# Side-chain swaps in a minibinder against archaeal Rpo4

The target was the archaeal DNA-directed RNA polymerase subunit Rpo4.

Target sequence: MIGKRVLSQEPVTLAEVKELTEAREKEGELTYEQTLTMDYCNKFAKLDKKKAEELIAEVEGLEKLSRRHAISLSDLLPSNADEIKLLFSKEHFVLSDEEISKLLDIVGKYKG

Starting minibinder: DEEEREAFEAFLEASDMSEEDAEIAREIFEEYLEENGDSRRPTAVATTREDGNTWVLLPGIVALFKPN

The predicted pose of the binder on its target:
């Protein structure tokens, strides 16, 4: 068991995790940890999977950003420049004011 | 950090995981902290192992999804 190899490890949107838990629930009663996972996604997932994927595609259009960055934006939907700066404060790059403004425009299309 | 580890251990104690599964969950949790410790809002991570099991990690939670 301890020696089993990881085949993949990838970031995923809360929307995707939500669909996974809902699909699992159709097969039978959720375990304790699966119930907590579903509750977390119900509380914090802001976009359905289709909209999250659309946002991700737009964000990946920026050269500095990758899929994991786009996933973070889809989960969080930051409201202002300071939230975006904080979200990426530990990255190897710094976003320009223009790039931040573009991200706010993208995210704004999906905020309620 | 120490508060997150304490919360995770309490979560594991409340879960019905076998000792074997709990050990795997701890390994996944530690890898998550190492890779996402610098992030302000870490993303969920899906880990697929050779046995086909998918482990989904969220802040303070790890869940196993077995293949059907």
């Amino acid at each position: 068991m301890i020696g089993k190899r990881v085949l993949s490890q990838e970031p995923v949107t809360l929307a995707e995790v939500k669909e996974l838990t809902e699909a699992r629930e159709k097969e039978g009663e959720l375990t304790y940890e699966q119930t907590l996972t579903m509750d977390y996604c119900n509380k914090f997932a802001k976009l359905d999977k289709k909209k999250a994927e659309e946002l991700i595609a737009e964000v990946e259009g920026l050269e500095k950003l990758s899929r994991r960055h786009a996933i973070s934006l889809s989960d969080l939907l930051p409201s202002n420049a300071d939230e975006i700066k904080l979200l990426f404060s530990k990255e190897h790059f710094v976003l320009s004011d223009e790039e931040i403004s573009k991200l706010l425009d993208i995210v704004g299309k999906y905020k309620g | 950090d120490e508060e997150e580890r304490e919360a995770f251990e309490a979560f594991l104690e409340a879960s019905d995981m076998s000792e074997e599964d709990a050990e795997i969950a701890r390994e996944i949790f530690e890898e998550y902290l190492e890779e996402n410790g610098d992030s302000r809002r870490p993303t969920a991570v899906a880990t697929t192992r050779e046995d086909g099991n998918t482990w989904v990690l969220l802040p303070g939670i790890v869940a196993l999804f077995k293949p059907n």

All structures and outcomes below were predicted rather than measured, and real binding may differ.

## Round 1: R49->T and L64->G

Per the model, R49->T with L64->G probably left recognition of the target intact. In the binder's first strand, R49 had lain against target K4 and V6 and hydrogen-bonded to the K4 backbone. Threonine lost that bond but rested against target R5 and V6. In the third strand, position 64 bonded to target Q34 through its backbone, which glycine did equally well. The starting design remained the current lead.

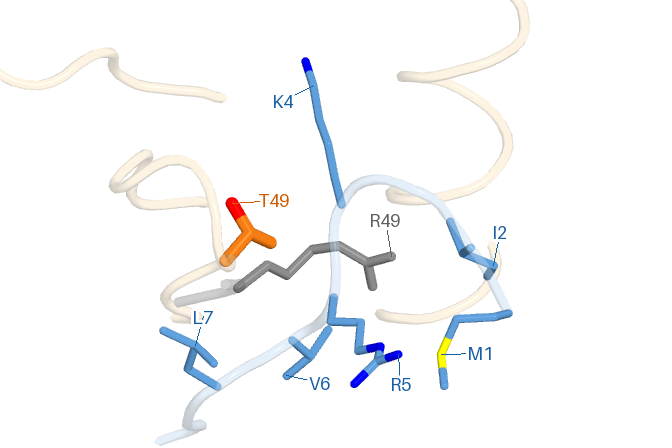
R49->T beside target K4, R5, V6 and L7, with the old side chain in gray, the new one in orange and target residues in blue. Throughout, dashed lines are the polar contacts of just the one model drawn; the text goes by what most predictions agree on, which may be fewer bonds.

## Round 2: M17->E, D38->A and D51->T

With M17->E, D38->A and D51->T, predicted binding got much worse. The model could not place this variant reliably, and it was dropped. All three swaps lay in binder loops, where M17 had leaned on target E33, D38 had grazed target K90 and D51 had made no lasting contact. A glutamate beside E33 might be repelled, but no swap was tested alone.

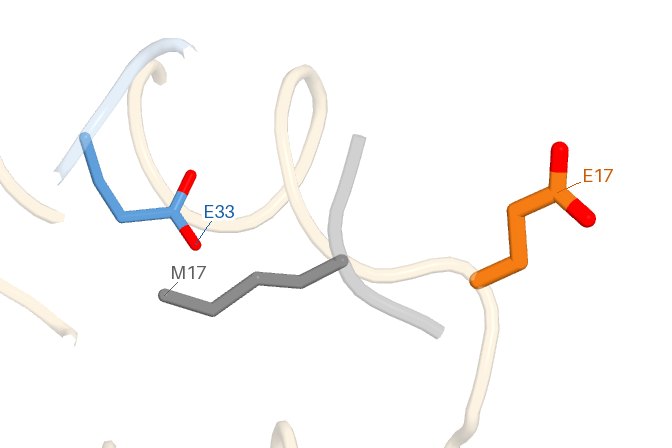
M17->E near target E33, with the variant laid onto the earlier design's pose.

## Round 3: A44->L and F65->Q

The sequence containing A44->L and F65->Q was predicted to bind far more loosely. It had no dependable docked position and was discarded. Binder A44, just before the first strand, had paired its backbone with target V12. Binder F65, in the third strand, had nestled among target L20, T21, R24 and Q34. A polar glutamine would cover that helical surface poorly, a plausible cause, although the leucine may have contributed.

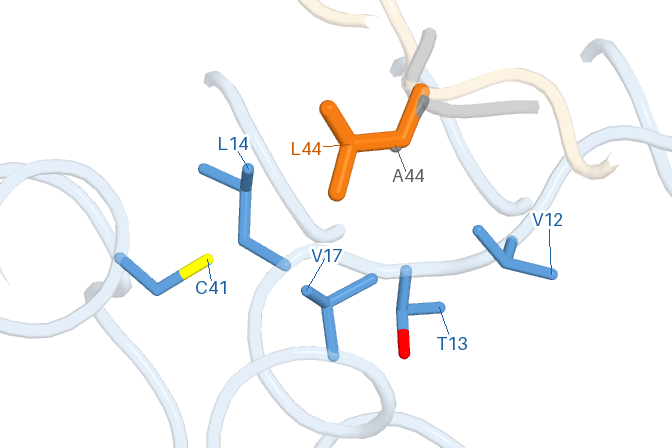
A44->L near target V12, T13, L14 and V17.

## Round 4: E50->D and G60->P

The E50->D, G60->P mutant was expected to bind much less avidly than the current lead. Its placement was uncertain, and neither swap was kept. Binder E50, just past the first strand, had paired its backbone with target R5 and lain along R5 and L7, which the shorter aspartate might reach less well. Binder G60 had no stable target contact, but a rigid proline could have distorted the loop between the second and third strands.

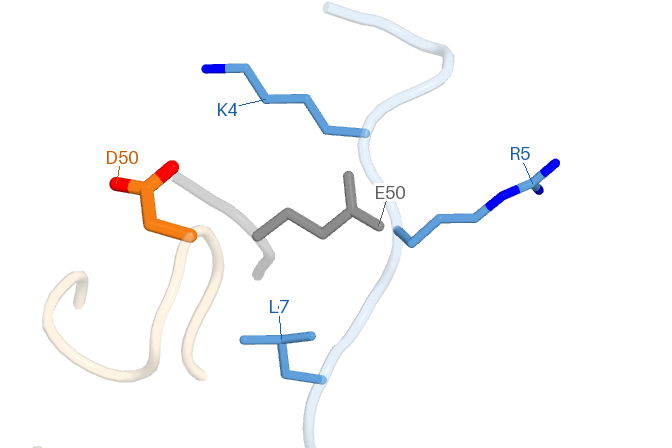
E50->D near target K4, R5 and L7, with the variant superposed on the earlier design's pose.

## Round 5: E27->K and L64->H

For E27->K with L64->H, the computed binding call was no change. Position 27, in the binder's second helix, stayed clear of the target with either charge. Histidine at 64 kept the backbone bond to target Q34, as glycine had, suggesting that this side chain mattered little. Binder D51 gained backbone pairing with target G3, while binder F11, A14 and M17 lost contacts around target Y32 and E33. The current lead was unchanged.

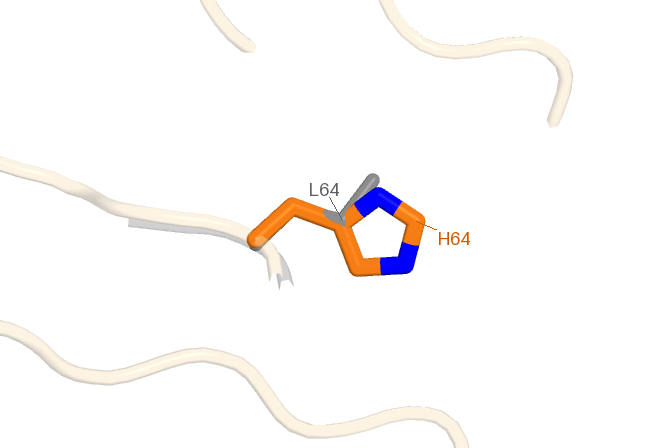
L64->H, with no target residue close enough to be drawn.

## Round 6: F11->W, E20->D and N68->S

With F11->W, E20->D and N68->S, engagement with the target likely faded. In the binder's first helix, F11 had touched target Y32, E33 and L36, whereas the larger tryptophan met only E33, and binder M17 lost its own contact there. At the binder's C terminus, serine seemed too short to keep the hydrogen bond from N68 to target E27. Binder position 20 stayed off the interface. The swaps were not retained.

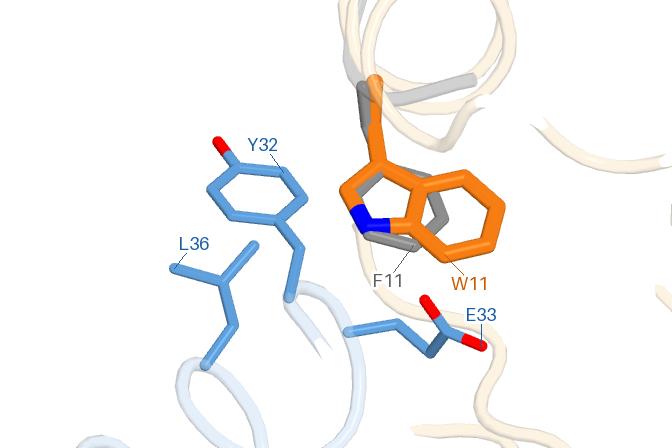
F11->W beside target Y32, E33 and L36.

## Round 7: R49->S and A63->G

Per the model, R49->S with A63->G probably impaired recognition severely. No trustworthy complex emerged, so the current lead stood. Binder A63, in the third strand, had sat against target E33 and Q34. Glycine would remove that methyl contact and make the strand more flexible. Since threonine had been tolerated in place of binder R49, position 63 was the likelier cause, though serine was not cleared.

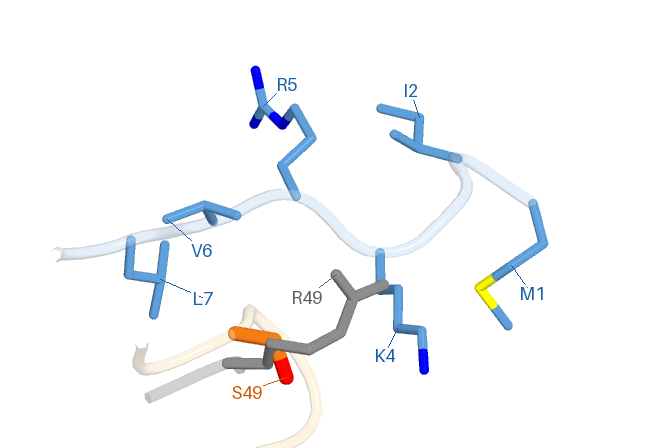
R49->S near target K4, R5, V6 and L7.

## Round 8: E50->Q and A63->L

When it came to E50->Q with A63->L, predicted binding got far worse. The variant could not be docked with confidence and was set aside. Glutamine removed the binder's negative charge near target R5, and leucine added bulk where alanine had met target E33 and Q34. Both positions may need a close fit, but each had only been changed alongside another swap.

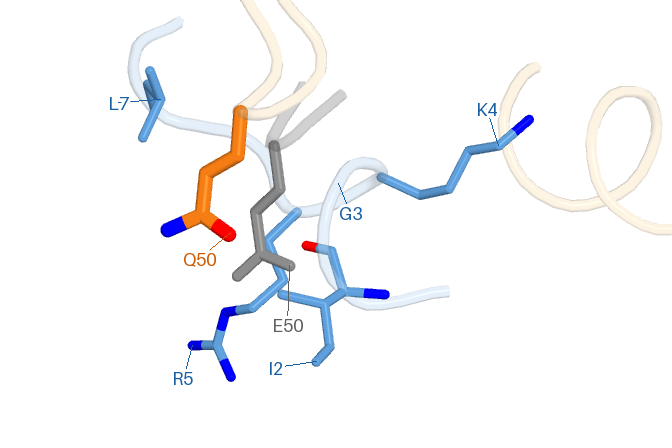
E50->Q near target K4, R5 and L7.

## Round 9: A44->E and T47->S

The sequence containing A44->E and T47->S was predicted to bind with about unchanged tightness. Binder E44 kept the backbone pairing with target V12, extended along T13 and L14, and bonded to the L14 backbone. It also approached the like-charged target D75, which may have offset those gains. Position 44 could evidently hold a larger residue, adding to the suspicion on F65->Q in round 3.

In the first strand, serine at 47 kept threonine's hydrogen bond to target Q9 but lost contact with V6. Neither swap was carried forward.

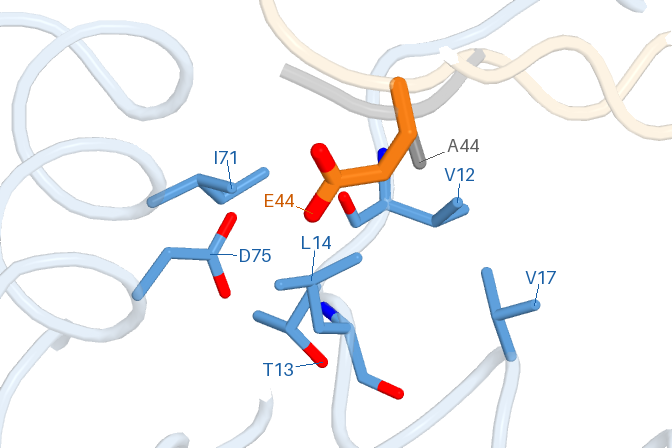
A44->E near target V12, T13, L14 and D75.

## Round 10: T47->V and T48->V

The T47->V, T48->V mutant was expected to bind far more avidly than the current lead, and it took that role. Binder V47 gave up the hydrogen bond to target Q9 and instead fitted against both V6 and Q9. Binder V48 preserved the backbone pairing with target L7 and S8, and binder K66 gained a backbone bond to target R24.

Valine has threonine's branched shape, with a methyl in place of the hydroxyl, and favors β-strands. The pair may have steadied the binder's first strand and offered a more nonpolar face to the target's strand, although their separate contributions were unknown.

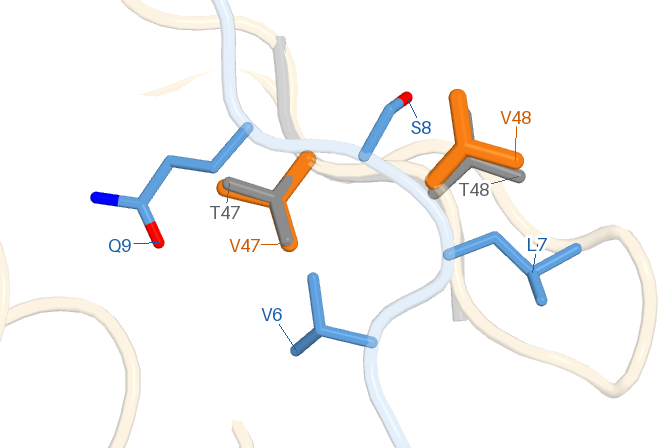
T47->V and T48->V alongside target V6, L7, S8 and Q9.

## Round 11: R40->V, A46->K and K66->P

For R40->V, A46->K and K66->P, the computed binding call was a gain, and this variant became the current lead. In the loop before the binder's first strand, R40 had touched target L87. Valine kept that contact, added H69, and formed backbone bonds to target R68 and E91. Nearby, binder N36 gained a hydrogen bond to target R68, and binder S39 one to E91. Removing a positive charge near R68 may have let the loop settle closer.

Binder K46 retained the backbone pairing with target E10 and the contact with V12, and added a salt bridge to E16. Binder P66 kept the backbone bond to target R24. No single swap could be credited.

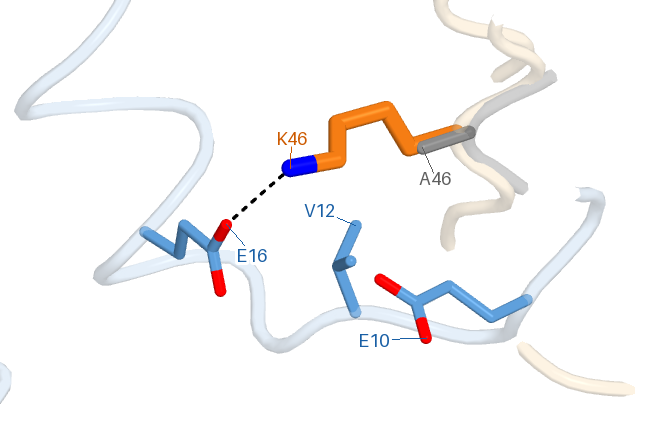
A46->K beside target E10, V12 and E16.

## Round 12: T43->V and R49->D

With T43->V and R49->D, engagement with the target likely weakened. In the binder loop, T43 had rested against target L14 and Y40, whereas valine lay against R68, I71 and S72. Binder N36 also lost its bond to target R68. Aspartate at 49 only skimmed target R5, V6 and L7, losing arginine's hold on K4 and V6. Because the tolerated threonine had kept V6, that contact may have mattered more than charge. Both swaps were dropped.

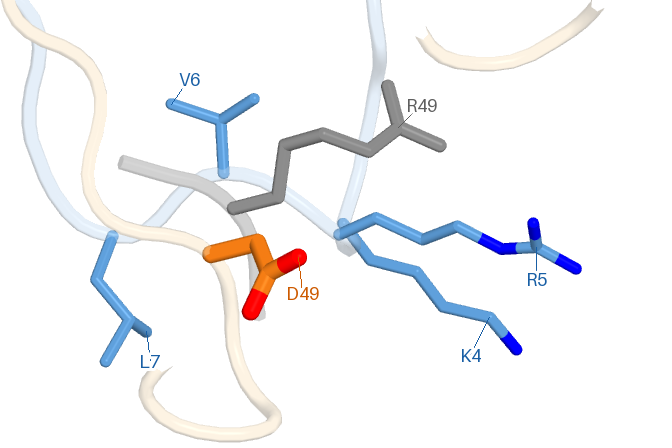
R49->D near target K4, R5, V6 and L7.

## Round 13: S39->K and N68->Y

Per the model, S39->K with N68->Y probably impaired recognition. Binder S39 had hydrogen-bonded to target R68 and E91. Lysine lost those bonds and put a positive charge next to R68, and the bond from binder N36 disappeared too. At the binder's C terminus, tyrosine lay against target R24 and E27 in place of asparagine's hydrogen bond to E27. Either exchange could have been costly, and the current lead was retained.

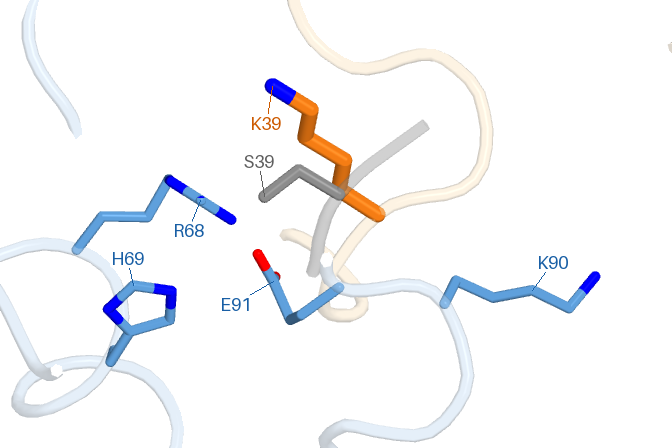
S39->K near target R68, H69, K90 and E91.

## Round 14: V47->Q and L58->M

As for V47->Q with L58->M, predicted binding got worse. Binder Q47 still touched target V6 and Q9 and restored a hydrogen bond to Q9. In the second strand, methionine kept leucine's contacts with target T37 and Y40 and also reached C41. Elsewhere, binder N36 lost its bond to target R68 and binder R49 its packing against K4. The local contacts did not explain the decline, though giving up branched nonpolar side chains may have loosened the sheet. Neither swap was kept.

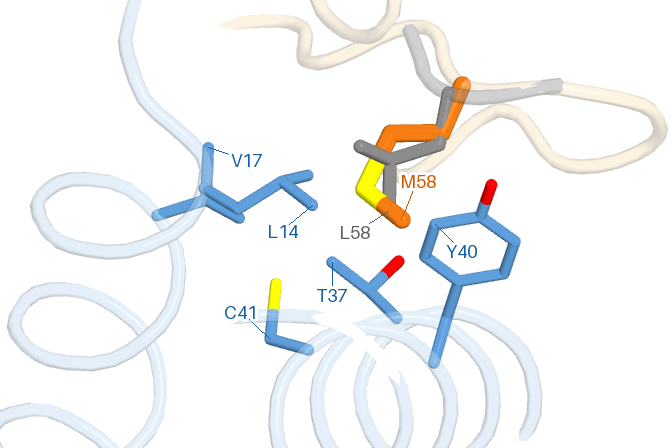
L58->M near target T37, Y40 and C41.

## Round 15: G37->A and V40->I

The sequence containing G37->A and V40->I was predicted to bind more tightly, and it became the current lead. Binder I40 kept the backbone bonds to target R68 and E91 and the contacts with H69 and L87, while also reaching S72. Binder position 37 only brushed target K90 before and after, so alanine may have acted by stiffening the loop. Either swap could have helped, and the gain came despite lost contacts from binder S15 to target E33 and binder E35 to target Q9.

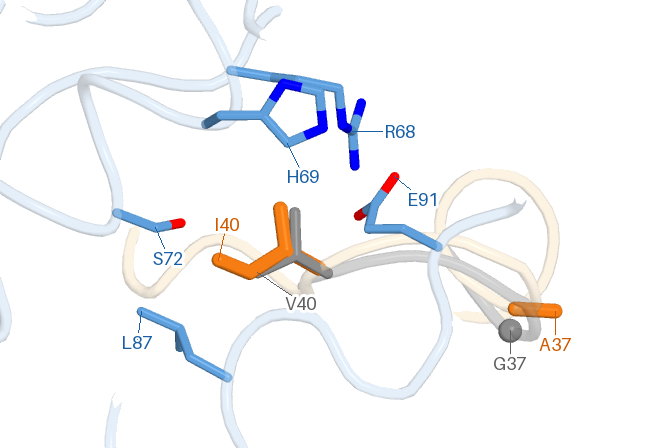
V40->I and G37->A near target R68, H69, S72, L87 and E91.

## Round 16: A14->K, I24->E and S39->A

The A14->K, I24->E, S39->A mutant was expected to bind much less avidly than the current lead and was rejected. Lacking a hydroxyl, binder A39 lost the hydrogen bonds to target R68 and E91. Binder N36 and I40 also lost their bonds to R68, and I40 its contact with target H69, suggesting that serine had organized the loop.

In the binder's helices, neither A14 nor I24 had held a lasting target contact. Lysine at 14 just grazed target Y32, and glutamate at 24 formed a salt bridge with target K4. Their share of the loss was unresolved.

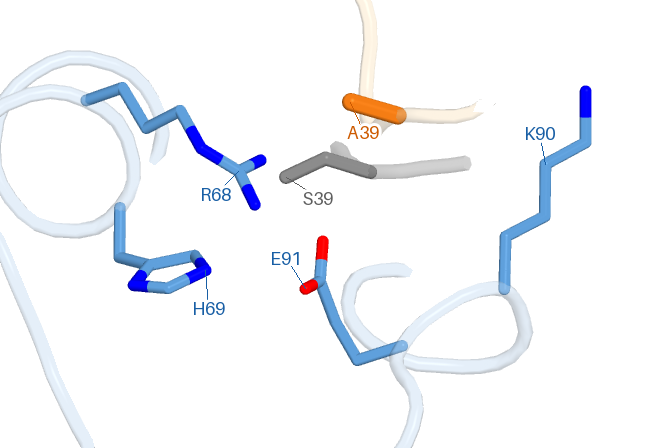
S39->A near target R68, H69, K90 and E91.

## Round 17: F11->M and I24->E

For F11->M with I24->E, the computed binding call was a loss. Binder F11 had touched target E33 and L36, but methionine reached only L36. Binder E24 again formed a salt bridge with target K4, while contacts lapsed from binder E31 to target Q9, I40 to target H69 and I61 to target Y40. Like tryptophan, methionine appeared to fit this patch less completely than phenylalanine. The current lead stayed in place.

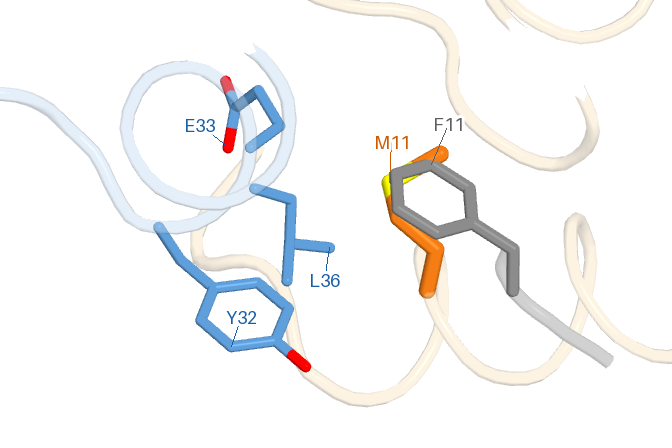
F11->M beside target Y32, E33 and L36.

## Round 18: I24->E and N68->Q

With I24->E and N68->Q, engagement with the target likely faded, and the swaps were not adopted. Binder Q68 lay against target R24 and E27, which asparagine had only skimmed in the current lead. Salt bridges formed from binder E24 and D51 to target K4, and from binder K46 to target E10.

However, binder E31 again lost target Q9, and binder I40 lost target H69. The H69 contact vanished in every variant carrying I24->E. Isoleucine may have supported the binder's own fold, although this swap was never tested alone.

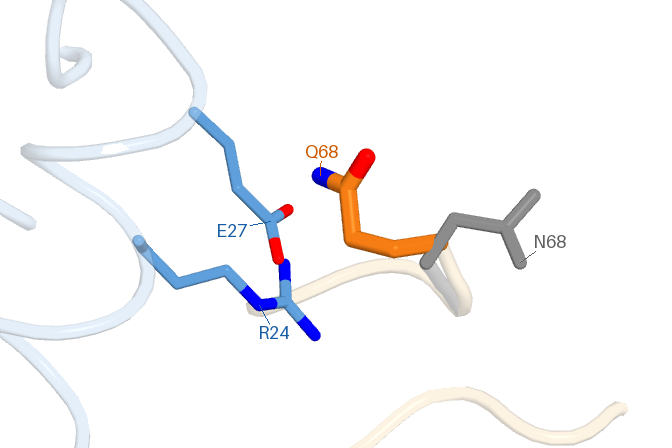
N68->Q beside target R24 and E27.

## The final design

The best design came from round 15 and was predicted to bind far better than the start, with a confidently modelled interface. It carried G37->A, R40->I (by way of valine), A46->K, T47->V, T48->V and K66->P.

Final sequence: DEEEREAFEAFLEASDMSEEDAEIAREIFEEYLEENADSIRPTAVKVVREDGNTWVLLPGIVALFPPN

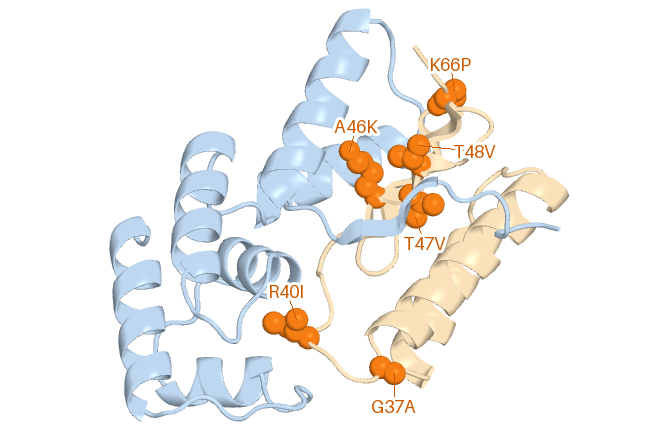
The whole final complex, with the target in pale blue, the binder in pale orange and side chains that differ from the start as orange spheres.

## What the predictions favor for Rpo4

The predictions favored a binder whose residues 44 to 50 paired through their backbone with target R5 to V12. The preferred strand had valines at 47 and 48, a lysine at 46 within reach of target E16, a residue at 49 able to touch target V6, and a glutamate at 50 beside target R5.

A second anchor was the binder loop facing target R68, H69, S72, L87 and E91. There the model preferred a small hydrogen-bonding serine at 39, supported by N36, and a branched nonpolar residue at 40. Against the target's helices, it favored keeping binder F11 by target E33 and L36, L58 by T37 and Y40, the small A63 by E33 and Q34, and the aromatic F65 by L20, T21 and R24. Binder position 64 bonded through its backbone and tolerated varied side chains.

Since swaps always came in groups, the cautions are inferences. The predictions argued against a positive charge near target R68, removing the hydroxyl at binder 39, resizing binder 63, and replacing binder F11, E50 or F65. They also disfavored trading a nonpolar residue such as binder I24 or V47 for a new salt bridge or hydrogen bond.